# Editing an antibody Fv against YtxJ

The target, the bacillithiol system redox-active protein YtxJ from Bacillales: MEAVNQLSTVEEWNAVHKLSEQKPVFVFKHSTRCPVSADAYDQYMSYLNKEPNAGVEYCLVLVVESRPVSNAIAETLSVKHESPQAILIKNGEAVWHTSHWRITKESLKENVK

The starting Fv, heavy and light variable domains: VH: QVQLQQSGPGLVKPSGTLSLTCAVSGASLSLGQLYSWVRQSPGRGLEWIGGITYRGNTYYSPSLKSRVTMSVDQPKNQFSLHLTSVTAADTAVYYCARFGYSSAYWGQGTLVTVSS VL: DIQLTQSPSSLSVSVGDRVTITCRASQAIYFNVAWYQQKPGKAPKLLLYAISKLASGVPSRFSGSGSGTDFTLTISSLQPEDFATYYCQHDKGPIFFGGGTKVEIK

Co-folded model of the target and the binder:
Amino acid sequence: MEAVNQLSTVEEWNAVHKLSEQKPVFVFKHSTRCPVSADAYDQYMSYLNKEPNAGVEYCLVLVVESRPVSNAIAETLSVKHESPQAILIKNGEAVWHTSHWRITKESLKENVK
Amino acid sequence: QVQLQQSGPGLVKPSGTLSLTCAVSGASLSLGQLYSWVRQSPGRGLEWIGGITYRGNTYYSPSLKSRVTMSVDQPKNQFSLHLTSVTAADTAVYYCARFGYSSAYWGQGTLVTVSS
Amino acid sequence: DIQLTQSPSSLSVSVGDRVTITCRASQAIYFNVAWYQQKPGKAPKLLLYAISKLASGVPSRFSGSGSGTDFTLTISSLQPEDFATYYCQHDKGPIFFGGGTKVEIK
């Protein structure tokens, strides 16, 4: 199972945002209180268990528990906040993102490279 | 092969409820798919009515949401549409569909006429 | 809500012609754009997803491009089986379809 870097502070976010200059960074925004987010989370975990891209840094943000991180991501990337939300970052910029029911093993496999 | 088969009455009285069911074969209902209803009236384009996930999360067209309910029946591998308080404006061909990331499967279509 | 405006509403063309259909969104769309083909009496068929990716079994004469608010479907050399109505679609939020473009024989 691929390890997931949970981002709990803005400092941790800033570090992975900088890391995106060296390797792709993927961020999954999750709400622990939302059934739609729970479905997307299951898809993300299944993807990480079976077909992850080893060159990608995989991250998780709990948007209720770590709201300042969620806000910083939206502001820095200029991507409107959604929950659940998947964002792929390269060289400091969001290069792909999707949300809600579109977060699937298939969409992750095809886009998270 | 995934196939979608629609059933339900083609004639509904004004102020009644339009009810349709879509049976899925060739695959079980699953996450990662949106089980949707789309309608098309003569001379008009396609109008998405709403969709439901395997676990029952619903997404409705803003223009129809006050009159629409959808359900999923996992044991029967089916999903259903209910549209209430129908008028002649709801006369259309109704399609069920399964929207995936890189695929879309559609039912055969059912003409539903709203008339006395 | 993000509306889609397709143009033209119809085309009269010959076999072998290059066909270009445009779809304009009322707000920027990033990646969630698809194109469908529909023949009379039949359900729509997916041609392209994620702006430019071909669905399974779709011939390479179909292509898609675009970004932001402007998206294009191109048929490089029209075949007899390509006379149909074409719809763009997005699923950023509620799903919307364009108004359709009827491609018919000249």

The site ran from a target helix carrying Val36 and Asp39, across a loop with Trp101 and Arg102, to a helix carrying Glu106 and Glu110. The heavy chain reached all these parts, while the light chain met the loop, Glu110 and a strand from Val95 to His97. Every structure and binding effect here was computed by a predictive model, and none was measured. Numbering is sequential along each chain, not by an antibody scheme.

## CDR-H1 and CDR-H2

In the starting binder, heavy asparagine 57 to threonine with light isoleucine 29 to asparagine boosted predicted binding. Heavy Thr57 stayed against target Val36 but gave up the asparagine's hydrogen bond to Asp39. Light Asn29 grazed target His97, which also gained a hydrogen bond from light Lys92. Threonine's methyl may suit the valine, though neither edit was isolated. Both were carried forward as the current lead.

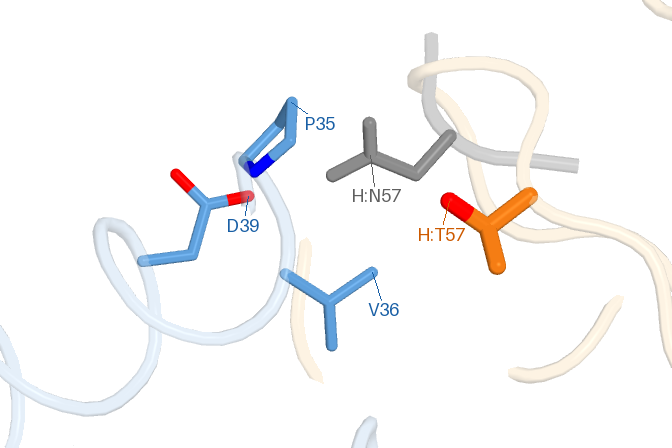
Heavy asparagine 57 to threonine near target Pro35, Val36 and Asp39, with the old side chain gray, the new one orange and target residues blue. Each close-up shows one of several predicted models, with close polar atoms joined by dashes; the text counts only contacts that most of the models share.

Swapped into the current lead, heavy leucine 34 to isoleucine and light asparagine 29 to leucine impaired predicted binding. Heavy Ile34 still rested on target Trp101, but light Leu29 made no lasting contact, and the bond from light Lys92 to target His97 disappeared. Either the altered branching or the lost polar group could have been responsible.

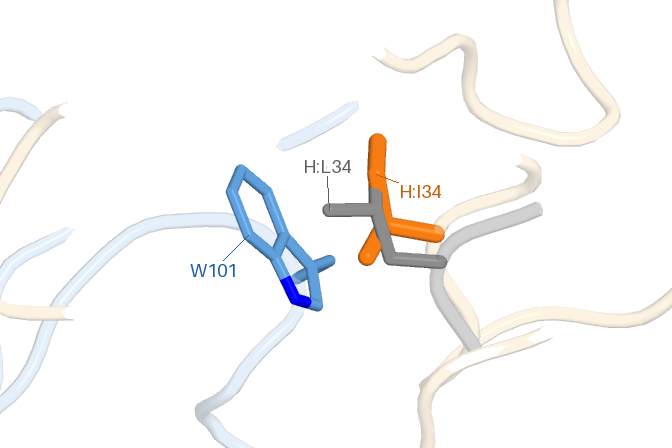
Heavy leucine 34 to isoleucine beside target Trp101.

The variant with heavy glycine 32 to tyrosine and heavy arginine 55 to asparagine was predicted to engage the target far less strongly than the current lead. It could not be placed reliably. Heavy Gly32 had skimmed target Trp101 and Thr104, perhaps leaving little room for a ring, and a short, neutral asparagine could not replace heavy Arg55's salt bridge to target Asp39.

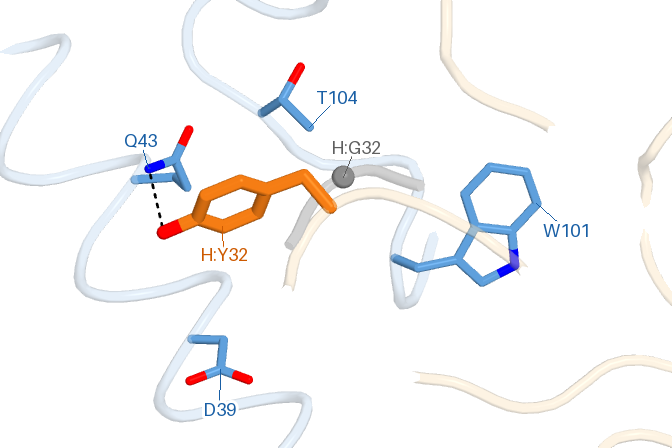
Heavy glycine 32 to tyrosine near target Asp39, Gln43, Trp101 and Thr104.

## CDR-H3 and the surrounding loops

Modelled binding after heavy tyrosine 101 to arginine and light tyrosine 30 to tryptophan was far worse than that of the current lead, with no dependable pose. Heavy Tyr101 had lain along target Glu106, Ser107 and Glu110 and hydrogen-bonded to Asn111. Light Tyr30 had covered target Val95 and Trp96. Arginine looks attractive beside glutamates, but it sacrificed a flat ring, and the larger tryptophan may also have fitted poorly.

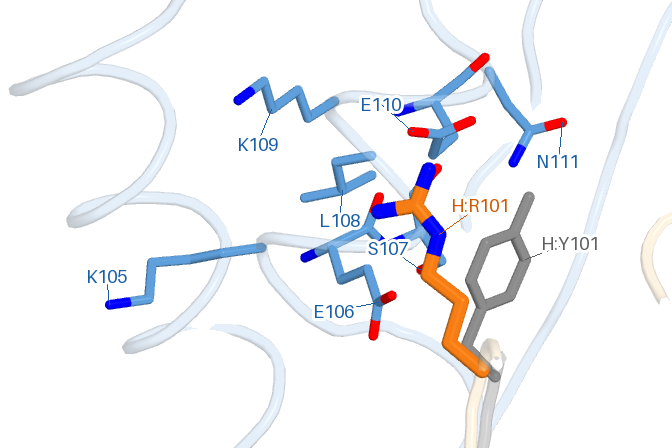
Heavy tyrosine 101 to arginine near target Glu106, Ser107, Glu110 and Asn111, with the variant laid onto the earlier pose.

Following heavy phenylalanine 99 to aspartate, predicted binding was reduced. The phenylalanine had only brushed target Trp101, whereas the aspartate formed a salt bridge with Arg102. Elsewhere, heavy Leu31 left target Gln43. Possibly the new ion pair did not repay the cost of stripping water from a charge, or the ring had been supporting CDR-H3.

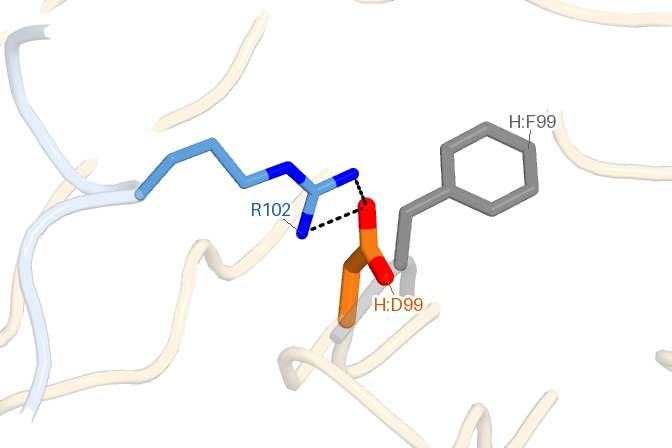
Heavy phenylalanine 99 to aspartate beside target Arg102.

In this binder, combining heavy leucine 34 to methionine, arginine 55 to leucine and serine 102 to glutamine sharply reduced predicted binding. No trustworthy pose emerged. The original residues had respectively leaned on target Trp101, paired with Asp39 and hydrogen-bonded to Glu106. Leucine cannot balance an aspartate's charge, but with edits across the whole site the cause was unclear.

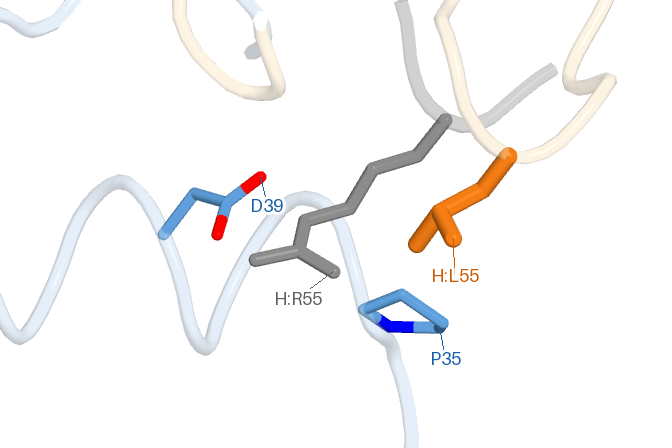
Heavy arginine 55 to leucine near target Pro35 and Asp39, with the variant laid onto the earlier pose.

Introduced into the current lead, heavy tyrosine 59 to phenylalanine impaired computed binding. The tyrosine had sat against target His100 and Trp101, while the phenylalanine touched Val36 and Trp101. Heavy Leu31 also lost target Gln43, although polar contacts appeared elsewhere. Only a hydroxyl was removed, so it may have helped hold the ring by the histidine.

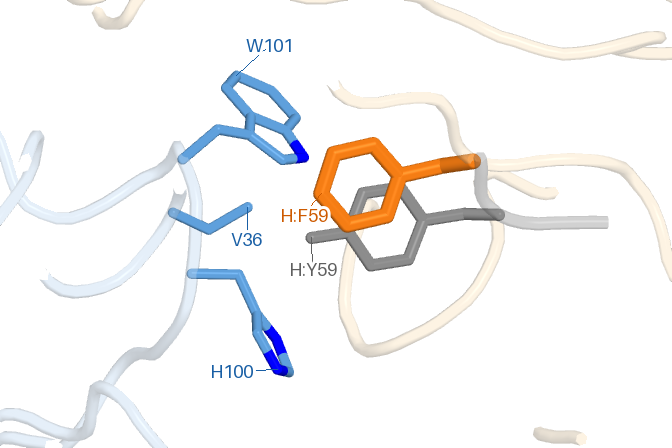
Heavy tyrosine 59 to phenylalanine among target Val36, His100 and Trp101.

## Around target Asp39 and Trp101

The variant with heavy leucine 29 to phenylalanine, heavy leucine 31 to proline and light glycine 93 to alanine was predicted to engage the target more strongly than the current lead. Heavy position 29 made no steady target contact either way. Heavy Pro31 met target Asp39 where the leucine had met Gln43, and light Ala93 traded a backbone hydrogen bond to target Arg102 for contact with Trp101.

Heavy Tyr59 also gained a hydrogen bond to target His100, while light Lys92 lost its bond to His97. Proline and alanine restrict backbone motion and may have steadied their loops, but the credit could not be divided. All three edits joined the current lead.

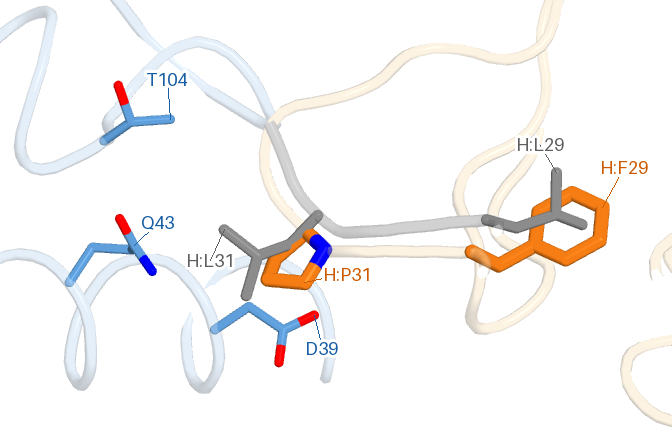
Heavy leucine 31 to proline and leucine 29 to phenylalanine near target Asp39, Gln43 and Thr104.

Predicted binding after heavy glycine 32 to methionine, heavy tyrosine 59 to histidine and light asparagine 29 to glutamine was far worse than that of the current lead. The pose was too uncertain to interpret. Methionine added bulk near target Trp101, histidine lacked tyrosine's reach toward target His100, and glutamine lengthened a side chain beside target His97. Any of these might have mattered.

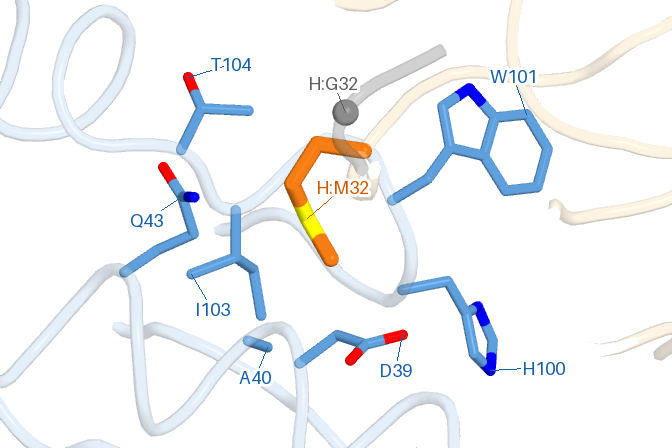
Heavy glycine 32 to methionine near target Asp39, Gln43, Trp101 and Thr104.

Following heavy glutamine 33 to phenylalanine, threonine 57 to asparagine and tyrosine 59 to asparagine, modelled binding was reduced. Heavy Phe33 only grazed target Trp101, as the glutamine had, and heavy Asn57 kept contact with Val36. Heavy Asn59 lost hold of target His100 and Trp101, and light Ala93 also left Trp101. Thinner coverage of that loop was a plausible cause.

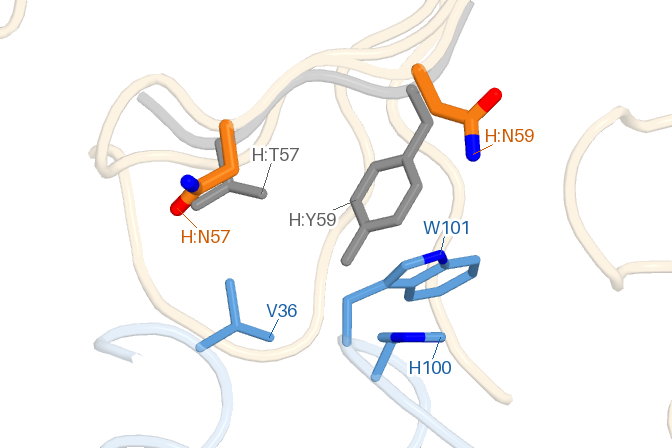
Heavy tyrosine 59 to asparagine and threonine 57 to asparagine near target Val36, His100 and Trp101.

In this binder, heavy leucine 34 to phenylalanine, heavy threonine 57 to arginine and light tyrosine 30 to asparagine greatly reduced predicted binding. No credible placement was found. The heavy edits put larger groups against target Trp101 and Val36. The light edit removed a ring that had spanned target Val95, Trp96 and His97 and hydrogen-bonded to the Ala94 backbone. Crowding and lost surface could both have contributed.

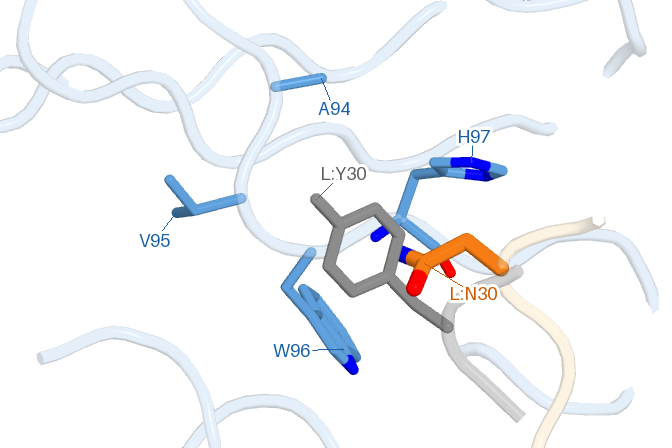
Light tyrosine 30 to asparagine beside target Ala94, Val95, Trp96 and His97.

Swapped into the current lead alone, heavy leucine 34 to methionine severely impaired predicted binding. Methionine still touched target Trp101, and heavy Tyr59 lost its hydrogen bond to His100, which hardly explained so large a drop. Since the isoleucine and phenylalanine variants also fared worse, albeit with other edits, leucine's particular shape probably mattered beyond its hydrophobicity.

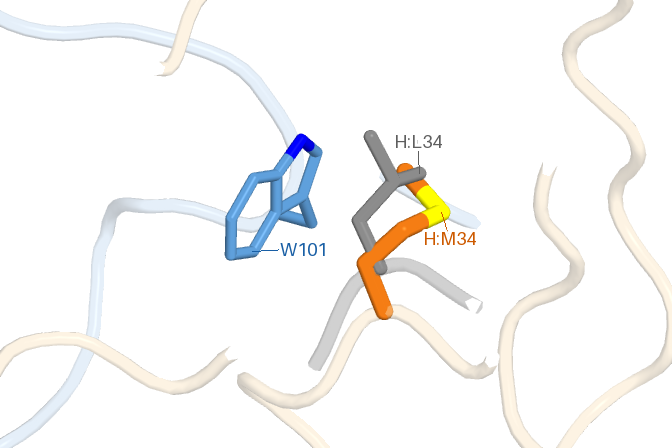
Heavy leucine 34 to methionine against target Trp101.

The variant with heavy glycine 32 to tyrosine, heavy tyrosine 59 to phenylalanine and light lysine 92 to valine was predicted to engage the target far less strongly than the current lead. It adopted a different pose. Heavy Tyr32 met target His30, Thr32, Tyr41 and Leu62, and heavy Phe59 moved to target Thr32 and Arg33. Light Val92 lay against target Arg33 and Cys34, where the lysine had paired with Glu82. The original pose may not have accommodated bulk at heavy position 32.

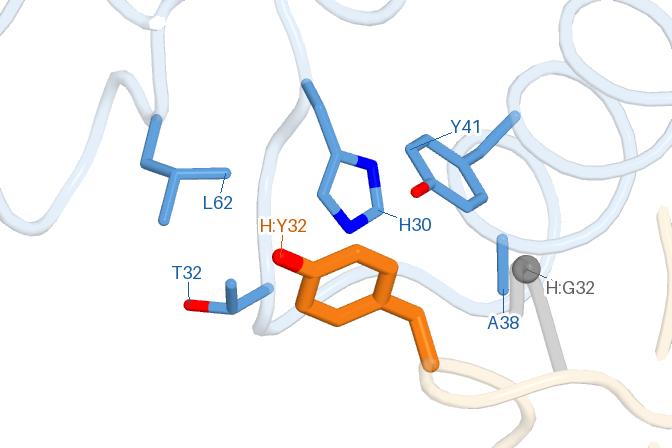
Heavy glycine 32 to tyrosine near target His30, Thr32, Tyr41 and Leu62, with the old binder laid onto the new pose.

## The flanking helices and the light-chain loops

Computed binding after heavy threonine 57 to asparagine and light asparagine 29 to isoleucine was worse than that of the current lead. These edits restored the starting residues. Heavy Asn57 touched target Val36 without recovering its bond to Asp39, and light Ile29 lost the faint contact with target His97. Heavy Pro31 also left target Asp39, and heavy Tyr101 lost a hydrogen bond to target Glu110. The threonine and asparagine pair evidently still helped in the model.

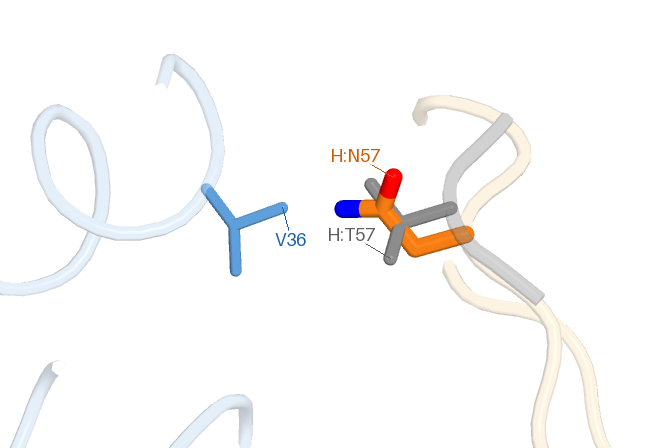
Heavy threonine 57 to asparagine beside target Val36.

Following heavy tyrosine 101 to glycine, light tyrosine 49 to phenylalanine and light lysine 92 to leucine, predicted binding was greatly reduced. Heavy Gly101 abandoned the target's Glu106 to Asn111 stretch, and light Phe49 lost a slight contact with Glu110. Light Leu92 rested on target Arg102, removing a like-charge pairing but also the salt bridge to Glu82. The pose shifted, and new backbone hydrogen bonds to Arg102 apparently could not offset the losses.

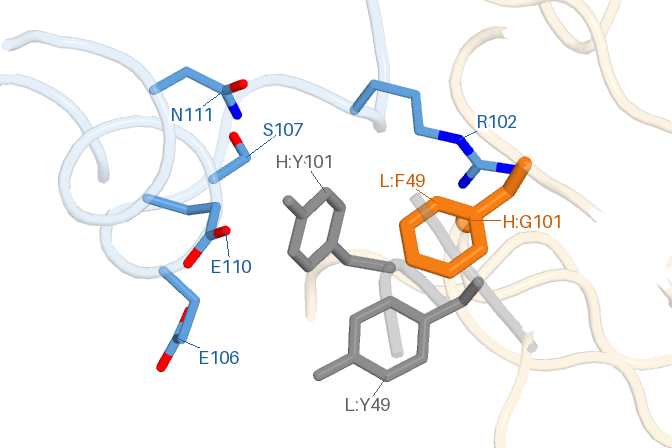
Heavy tyrosine 101 to glycine and light tyrosine 49 to phenylalanine near target Arg102, Glu106, Ser107, Glu110 and Asn111.

In this binder, heavy proline 31 to aspartate sharply reduced predicted binding. Proline had rested against target Asp39, whereas aspartate brought a negative charge close to it and touched Gln43. Heavy Tyr54 lost its contact and hydrogen bond with Asp39, and heavy Tyr59 its bond to target His100. Repulsion was the likeliest explanation, perhaps compounded by a looser backbone.

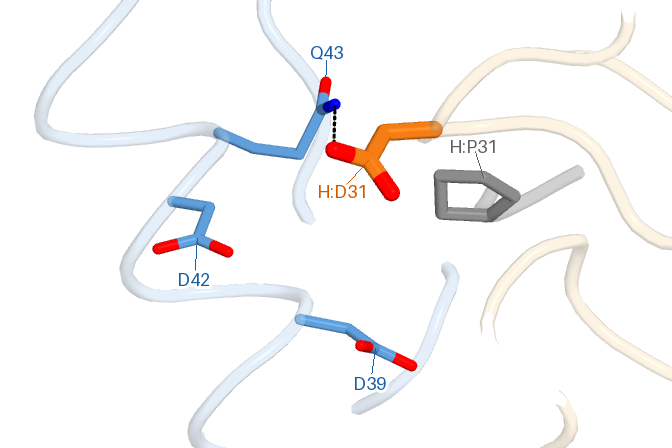
Heavy proline 31 to aspartate near target Asp39, Asp42 and Gln43.

Swapped into the current lead, light proline 94 to glycine boosted predicted binding. The proline had made no steady contact, and glycine only brushed target Arg102. The clearer change was in CDR-L1, where light Phe31 took over target Val95, Trp96 and His97 from light Tyr30. A more flexible CDR-L3 may have let the neighbouring loop settle differently. The edit was kept in the current lead.

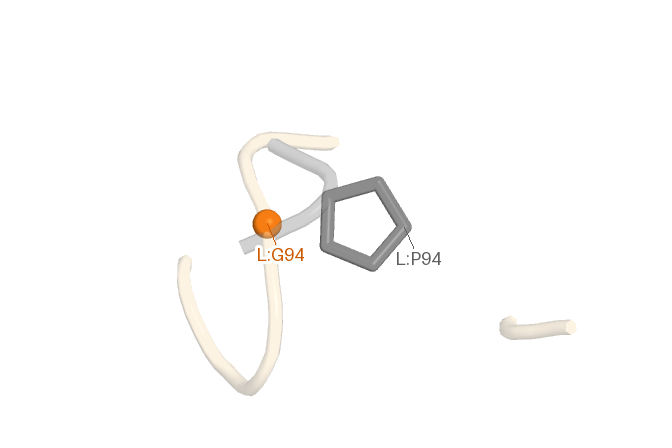
Light proline 94 to glycine, with no target residue close enough to be drawn.

The variant with heavy tyrosine 59 to leucine, heavy tyrosine 101 to proline and light lysine 53 to arginine was predicted to engage the target far less strongly than the current lead. It had no reliable pose. Arginine preserved the charge that light Lys53 had offered target Glu110, so suspicion fell more on the tyrosines, whose rings and hydrogen bonds had engaged target His100 and the Glu110 helix.

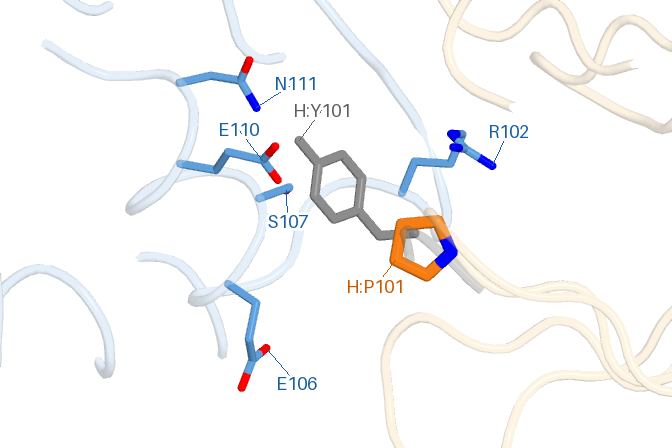
Heavy tyrosine 101 to proline near target Arg102, Glu106, Ser107, Glu110 and Asn111.

## What the predictions favored

The best design overall was the light Gly94 variant: VH: QVQLQQSGPGLVKPSGTLSLTCAVSGASFSPGQLYSWVRQSPGRGLEWIGGITYRGTTYYSPSLKSRVTMSVDQPKNQFSLHLTSVTAADTAVYYCARFGYSSAYWGQGTLVTVSS VL: DIQLTQSPSSLSVSVGDRVTITCRASQANYFNVAWYQQKPGKAPKLLLYAISKLASGVPSRFSGSGSGTDFTLTISSLQPEDFATYYCQHDKAGIFFGGGTKVEIK

It also carried heavy Phe29, Pro31 and Thr57, and light Asn29 and Ala93. Its predicted binding was far better than the starting Fv's, with a confidently modelled interface.

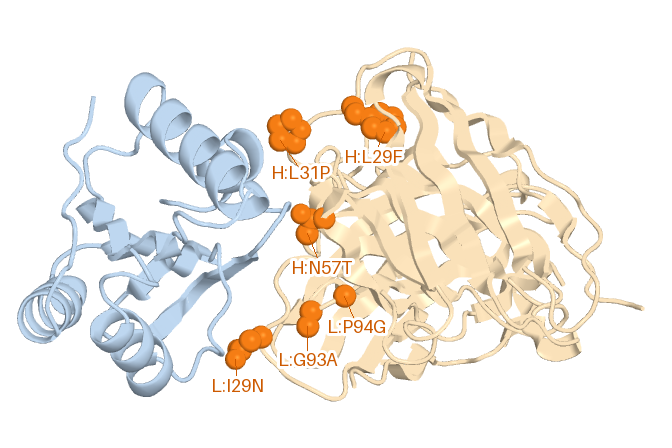
The final complex, with the target pale blue, the binder pale orange and side chains that differ from the start as orange spheres.

At the target's central loop, the predictions favored heavy Leu34 against Trp101, heavy Tyr59 with its hydroxyl at His100, and acidic light Asp91 paired with Arg102. Target Asp39 was served by positive heavy Arg55, hydrogen-bonding heavy Tyr54 and uncharged heavy Pro31, with compact heavy Thr57 beside target Val36. The other helix took heavy Tyr101's ring and hydroxyl, heavy Ser102 at Glu106 and positive light Lys53 at Glu110. An aromatic light Phe31 covered the target strand, apparently helped by glycine at light 94. Several of these residues were never varied alone, or at all, so their roles remained inferences.

The predictions argued against a negative charge at heavy 31, aspartate at heavy 99, methionine or other substitutes for heavy Leu34, and removing heavy Tyr59's hydroxyl. On evidence from combined edits only, they also disfavored bulk at heavy 32 and replacing heavy Arg55 or Tyr101.